# A nanobody against the ribosomal silencing factor RsfS

The target, RsfS from Methylohalomonas lacus: MTHNEMLTSTIVTALDDMKAIDVQVLDVSEITSFTDTMIIASGRSDVQVKALANGVVAAVKEQGIQPIGVEGVPSEWILVDLGDAVAHIMHPTARAYYQLEKLWSGDLSMPEDSIQESARH

The starting nanobody, numbered sequentially along its chain: EVQLVESGGGLVQPGGSLRLSCAASGFTSRFYSMAWFRQAPGKEREGVSGIIPVGGSTYYADSVKGRFTISSDNAKNTVYLQMNSLRPEDTAVYYCARGNLPLLRLLDPTDYDYWGKGTLVTVSS

Here is the predicted structure of the unmutated complex.
Amino acid sequence: MTHNEMLTSTIVTALDDMKAIDVQVLDVSEITSFTDTMIIASGRSDVQVKALANGVVAAVKEQGIQPIGVEGVPSEWILVDLGDAVAHIMHPTARAYYQLEKLWSGDLSMPEDSIQESARH
Amino acid sequence: EVQLVESGGGLVQPGGSLRLSCAASGFTSRFYSMAWFRQAPGKEREGVSGIIPVGGSTYYADSVKGRFTISSDNAKNTVYLQMNSLRPEDTAVYYCARGNLPLLRLLDPTDYDYWGKGTLVTVSS
Repeated sequence: MTHNEMLTSTIVTALDDMKAIDVQVLDVSEITSFTDTMIIASGRSDVQVKALANGVVAAVKEQGIQPIGVEGVPSEWILVDLGDAVAHIMHPTARAYYQLEKLWSGDLSMPEDSIQESARH
Repeated sequence: EVQLVESGGGLVQPGGSLRLSCAASGFTSRFYSMAWFRQAPGKEREGVSGIIPVGGSTYYADSVKGRFTISSDNAKNTVYLQMNSLRPEDTAVYYCARGNLPLLRLLDPTDYDYWGKGTLVTVSS
């Protein structure tokens, strides 16, 4: 089992244990050299989104891995940068709006003239 | 301290070209988005083009599509806007903006946390 496979397993296990919804793992190693794996998951509330992100951070720290960064829009979307993997913890509304899974799977179809600003809050 | 510095603005005749640069420094996030916005006198600031350097996804306002090209040089932490076939209505102050999340949708200025001071582009005979 490679270091990346162990890192991904740690993240997914933490998310599953904390009842994250719709956990998806994407191999992005052929899309970019900056990371290998993106994990996308949802929490049903701002409290759960924060708790899931904190749980991922805690789980990887227990394995001796320090996060490179944690970025976020409060209550909607927290990005946890772990180097060889990146975790996106998102409210389902934000996840549907941004469609990260389609972008990073190479199956992207972006609306060229759509306006969806009101749905993000 | 974080900083965005635009350069490359100037006076150009209609039909001409300019290349804008936005150099970023002091940022630690790796999965971010960059955008160009512009504001003409007496008008609201509007989105021009955006890029997510990781993955290379790009976006363009309809008014510039086919004439402007956004690109990035990740090694230099720099984003470029190549502006071709310039028109008088392209006259504006152009601002570079950055968000620390990989924003994939419409160019909304409220999604960007960091802004440069702007560079003036004047398209006139």

All structures and binding outcomes here were computed, and none was tested by experiment.

## CDR2 and the target's Thr32 loop

Trial 1 changed valine 54 to proline and glycine 55 to phenylalanine, and the variant was predicted to engage RsfS more strongly than the starting sequence. Pro54 kept valine's contact with target Phe34, lost Trp104 and gained a backbone hydrogen bond to Thr32. Phe55 covered target Ile31 and Thr32 where glycine had made no lasting contact, plausibly burying more surface. The pair became part of the parent sequence, the best design so far.

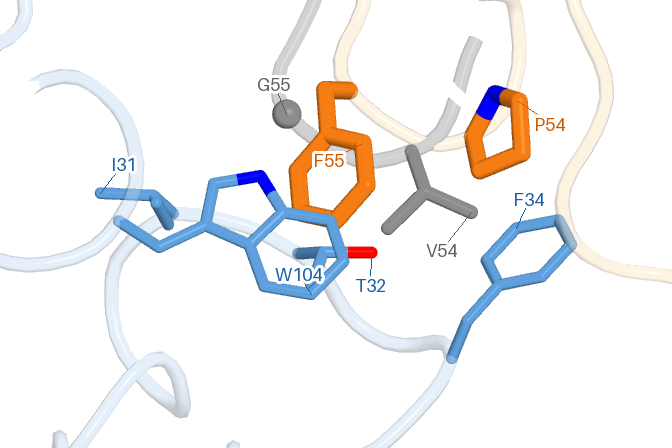
Valine 54 to proline and glycine 55 to phenylalanine near target Ile31, Thr32 and Phe34, with old side chains gray, new ones orange and target residues blue. Dashes in these pictures mark polar contacts in a single prediction; the discussion ignores those that don't recur across predictions.

## The target's strands around Trp77 and Leu79

Trial 2 swapped serine 29 to arginine and leucine 101 to tryptophan, leaving a much weaker predicted binder. Arg29 formed a salt bridge with target Glu71, but Trp101 reached only Val73 and Trp77, whereas leucine had touched Glu71, Gly72, Trp77 and Leu79. The binder shifted, perhaps because the indole fitted poorly.

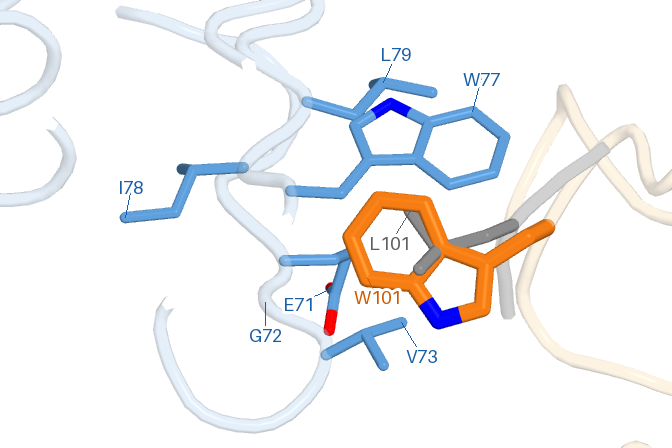
Leucine 101 to tryptophan beside target Glu71, Val73, Trp77 and Leu79.

In trial 3, phenylalanine 55 to isoleucine, asparagine 100 to leucine, proline 102 to leucine and leucine 103 to phenylalanine likely made binding far looser. No reliable complex emerged, so the cause remained unclear. The CDR3 residues replaced had covered target Glu71, Trp77, Leu79, His88 and Tyr98.

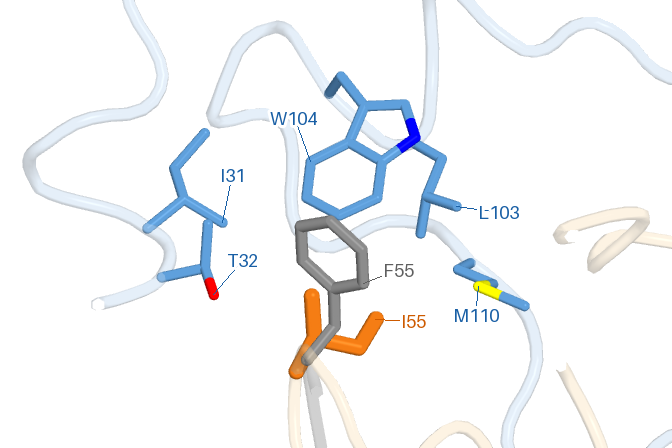
Phenylalanine 55 to isoleucine near target Ile31 and Thr32.

Trial 4 combined phenylalanine 31 to leucine, proline 54 to isoleucine, proline 102 to phenylalanine and leucine 104 to alanine; predicted engagement was far weaker than the parent sequence's. Again the binder could not be placed reliably. Phe31 and Pro102 had both rested on target Leu79, so this patch may have been disturbed from two sides.

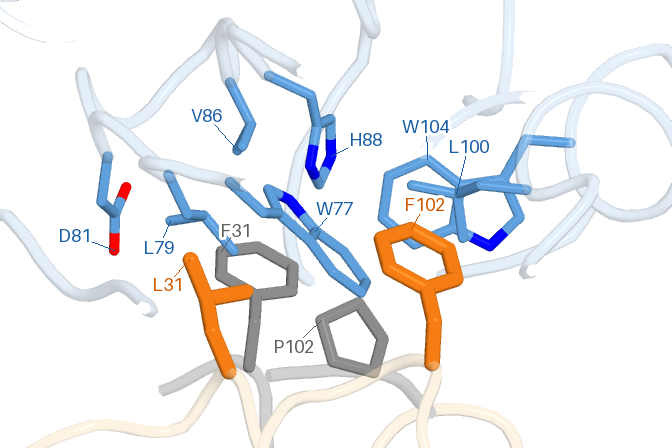
Phenylalanine 31 to leucine and proline 102 to phenylalanine near target Trp77, Leu79 and Val86, with the variant overlaid on the earlier pose.

## The target's helix around Leu103 and Trp104

Trial 5 introduced serine 57 to phenylalanine and leucine 103 to phenylalanine, yielding a stronger predicted binder. Ser57 had only grazed target Leu103, while Phe57 met Ile115. As the binder shifted, its residue 103 moved from target Trp77 and Tyr98 to Leu100, Leu103 and Trp104. Both rings found hydrophobic partners, a plausible source of the gain, and both were kept.

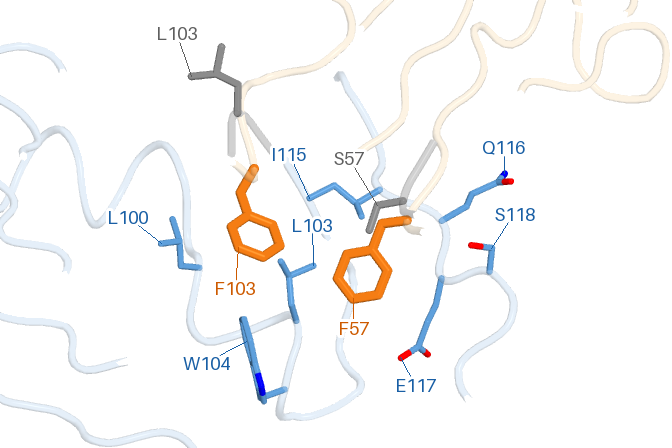
Serine 57 to phenylalanine and leucine 103 to phenylalanine among target Leu100, Leu103, Trp104 and Ile115.

In trial 6, phenylalanine 57 to serine and proline 102 to phenylalanine likely loosened binding greatly. Ser57 gave up target Ile115. Phe102 extended proline's contact with Leu79 to Glu71, Gly72, Val73 and Trp77, but the binder moved and its CDR1 lost Ile68 and Thr35. The larger footprint may have come at the expense of fit elsewhere.

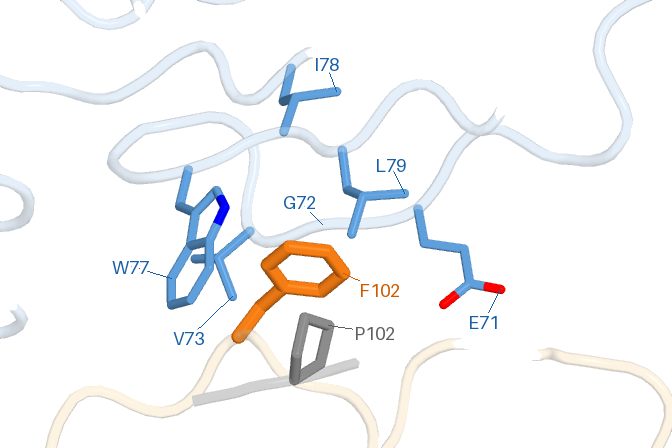
Proline 102 to phenylalanine near target Glu71, Trp77 and Leu79, with the old binder overlaid on the new pose.

Trial 7 changed phenylalanine 55 to arginine and leucine 104 to isoleucine, and the variant was predicted to bind more strongly than the parent sequence. Phe55 had by then lain against target Thr32, Met38 and Trp104. In a shifted pose, Arg55 touched Ile31, Leu103, Trp104 and Leu108 and hydrogen-bonded to the Leu103 backbone. Its long aliphatic stem and polar tip seemed suited to that mixed surface. Ile104 met target Leu103 and made a backbone hydrogen bond to Gln116, where leucine had merely brushed Trp77 and Tyr98. Both were carried forward.

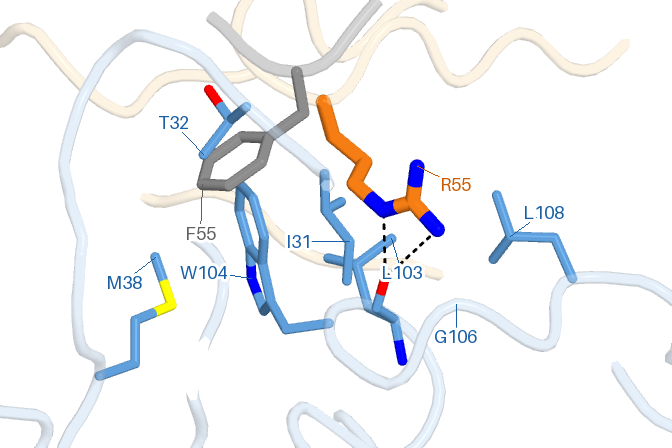
Phenylalanine 55 to arginine beside target Ile31, Leu103, Trp104 and Leu108.

## CDR1 and CDR2 around the target's Phe34

Trial 8 swapped proline 54 to valine and tyrosine 59 to phenylalanine, leaving predicted binding about level with the parent sequence, which was retained. Val54 preserved the backbone hydrogen bond to target Thr32 and the contact with Phe34. Phe59 stayed on Gln116 and added Glu112. Neither the proline ring nor the tyrosine hydroxyl appeared essential.

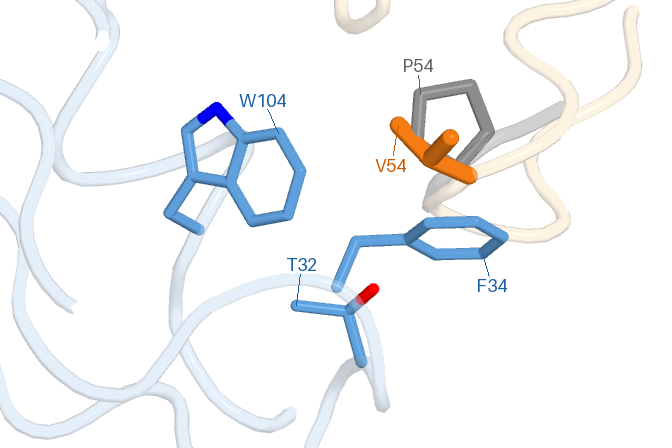
Proline 54 to valine near target Thr32 and Phe34.

In trial 9, phenylalanine 31 to leucine and isoleucine 52 to methionine likely produced a far looser binder. Leu31 kept target Met38, Val86 and Trp104 and gained Leu79, but lost Phe34, Thr35 and Asp81, suggesting that it could not span the site as the ring had. Met52 traded target Leu103 for Trp104, and the shifted CDR2 left Leu108.

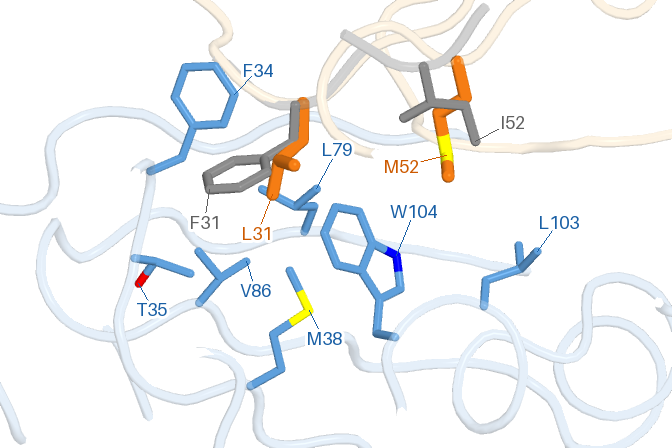
Phenylalanine 31 to leucine and isoleucine 52 to methionine near target Phe34, Met38, Leu103 and Trp104.

## CDR3 and the adjoining CDR2 contacts

Trial 10 changed leucine 101 to isoleucine and isoleucine 104 to valine; the variant engaged RsfS far less strongly in the prediction. Ile101 lost target Leu79, and neighbouring Pro102 lost Trp77. Val104 retained isoleucine's contacts and added Tyr98. This pointed tentatively to position 101, where branching nearer the backbone may have spoiled the fit.

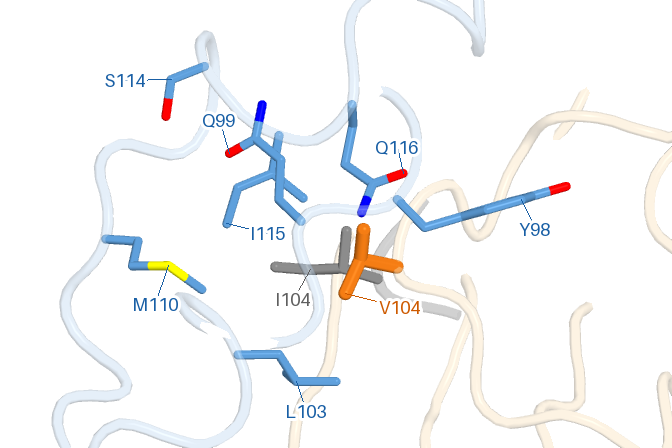
Isoleucine 104 to valine near target Tyr98, Leu103 and Gln116.

Trial 11 introduced arginine 55 to tryptophan, leucine 101 to lysine, phenylalanine 103 to tryptophan and leucine 107 to arginine, giving a much weaker predicted binder with no dependable pose. The set removed the arginine that bonded to the target's Leu103 backbone and put a charge where leucine had met Trp77 and Leu79; either could have contributed.

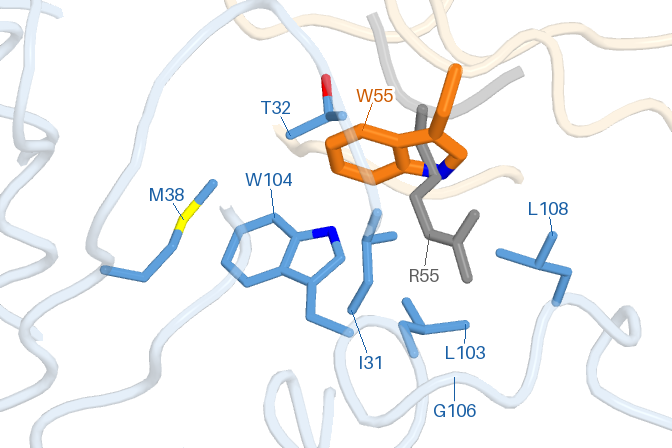
Arginine 55 to tryptophan near target Ile31, Leu103, Trp104 and Leu108.

In trial 12, phenylalanine 57 to aspartate and asparagine 100 to threonine likely made binding much looser. Phe57 had covered target Leu103 and Leu108, a nonpolar surface ill suited to a carboxylate, and Asp57 scarcely reached Leu103. Thr100 largely lost asparagine's contact with target Glu71, and the binder shifted.

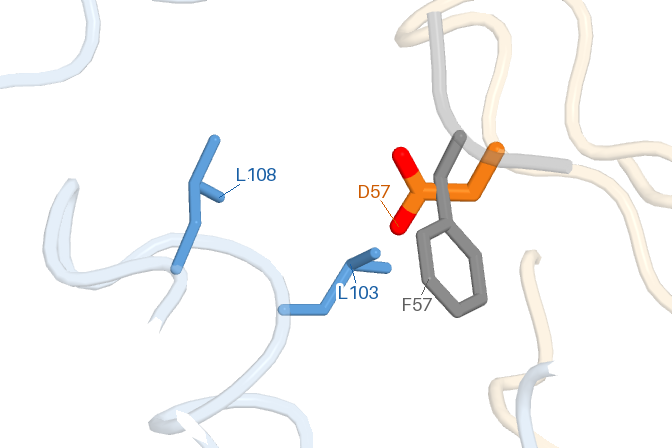
Phenylalanine 57 to aspartate beside target Leu103 and Leu108.

Trial 13 paired proline 54 to valine with phenylalanine 103 to serine, and the variant was predicted to bind about as strongly as the parent sequence, which stayed unchanged. Val54 kept target Thr32 and Phe34 and added Trp104. Phe103 had returned to target Trp77 and Tyr98, and serine held only Tyr98. The ring thus seemed dispensable here, unless valine compensated.

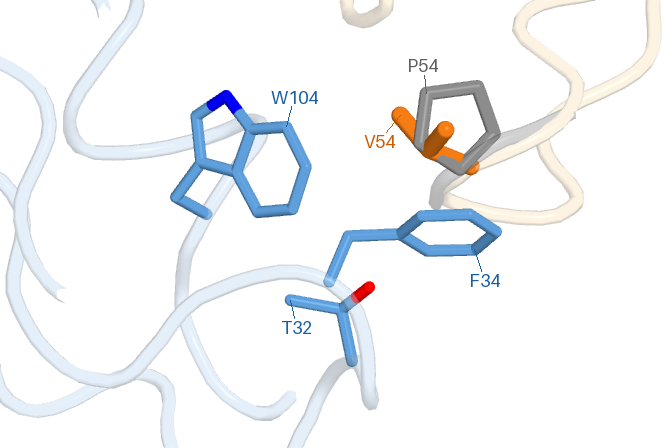
Proline 54 to valine near target Thr32, Phe34 and Trp104.

## The target's C-terminal helix and its neighbours

Trial 14 swapped isoleucine 52 to phenylalanine and tyrosine 59 to aspartate, leaving a far weaker predicted binder. Phe52 added target Trp104 to Leu103, but binder Arg55 lost Leu103 and Phe31 lost Met38, possibly through crowding. Asp59 left target Gln116 and hovered near Ser114 and Glu112, whose like charge may have repelled it.

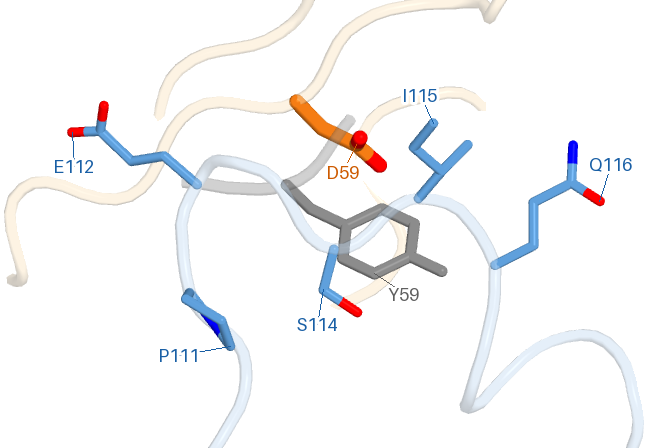
Tyrosine 59 to aspartate near target Glu112, Ser114 and Gln116.

In trial 15, serine 29 to phenylalanine, phenylalanine 31 to isoleucine, proline 102 to valine and arginine 105 to histidine likely loosened binding greatly. Without a credible pose, no single cause could be assigned, although Phe31 and Pro102, both seated on hydrophobic target surface including Trp104, had again been replaced together.

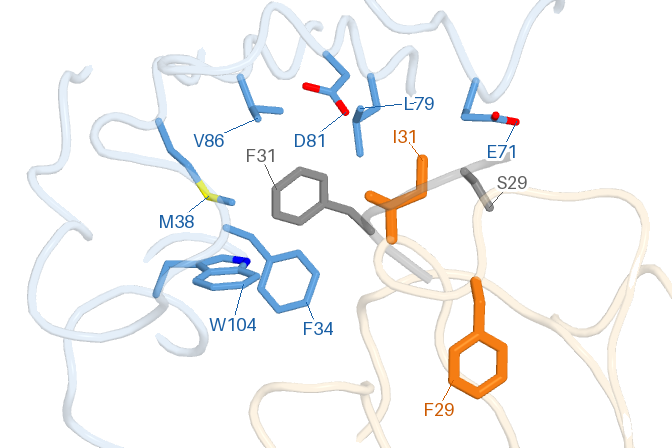
Phenylalanine 31 to isoleucine and serine 29 to phenylalanine near target Phe34, Met38 and Glu71, with the variant overlaid on the earlier pose.

Trial 16 combined proline 54 to threonine, tyrosine 59 to phenylalanine, arginine 105 to tyrosine and aspartate 113 to alanine; the variant was predicted to engage RsfS more strongly than the parent sequence. Tyr105 kept arginine's contacts with target Tyr97 and Ile115, including the hydrogen bond to the Tyr97 backbone. It also reached Ser118 and Ala119 and hydrogen-bonded to Gln99. Thr54 and Phe59 preserved existing contacts, and position 113 remained off the interface. Although CDR3 lost its backbone bonds to target Gln116, the tyrosine's wider reach offered a plausible, unproven explanation. All four replacements were kept.

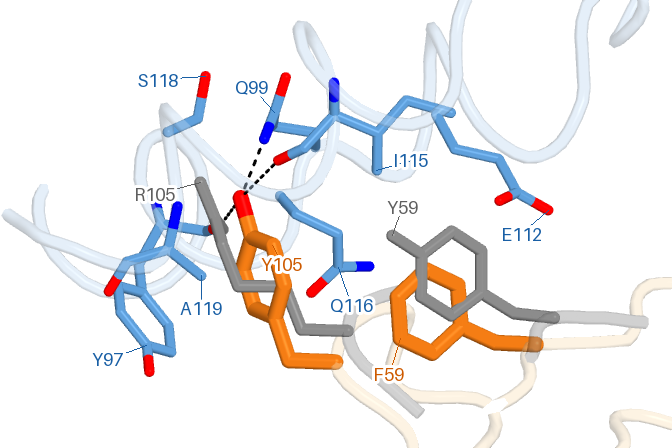
Arginine 105 to tyrosine and tyrosine 59 to phenylalanine near target Tyr97, Gln99, Ile115 and Gln116.

Trial 17 introduced leucine 101 to tyrosine and proline 102 to lysine, giving a much weaker predicted binder that could not be positioned with confidence. Both original residues had rested on target Trp77 and Leu79, where extra bulk and a charge probably fitted poorly.

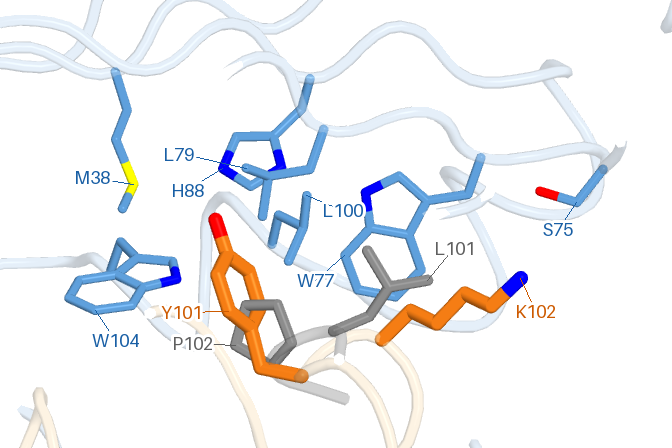
Leucine 101 to tyrosine and proline 102 to lysine near target Trp77 and Leu79, with the variant overlaid on the earlier pose.

## The interface as a whole

The best design came from trial 16 and was predicted to bind far better than the start, with a confidently modelled interface: EVQLVESGGGLVQPGGSLRLSCAASGFTSRFYSMAWFRQAPGKEREGVSGIIPTRGFTFYADSVKGRFTISSDNAKNTVYLQMNSLRPEDTAVYYCARGNLPFIYLLDPTDYAYWGKGTLVTVSS

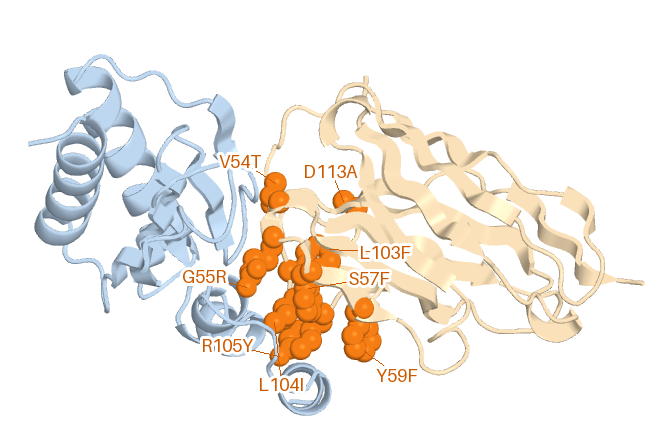
The final complex, with the target pale blue, the binder pale orange and side chains differing from the start as orange spheres.

The predictions favored a hydrophobic centre on the binder: Phe31 against target Phe34, Met38, Val86 and Trp104, Leu101 and Pro102 against Trp77 and Leu79, and Ile52 against Leu103. Every variant altering one of these fared far worse, though always alongside other replacements. Binder Arg30, never varied, supplied a salt bridge to target Asp81.

Around that centre, the predictions favored arginine at 55 to reach the target's backbone, phenylalanine at 57 over target Leu103 and Leu108, isoleucine at 104, and tyrosine at 105 between target Tyr97 and Ile115. Position 54 accepted proline, valine or threonine, 59 accepted tyrosine or phenylalanine, and 103 tolerated serine. They argued against extra bulk at 52, 101 or 102, charge at 101 or 102, aliphatic substitutes for Phe31, and aspartate at 57 or 59.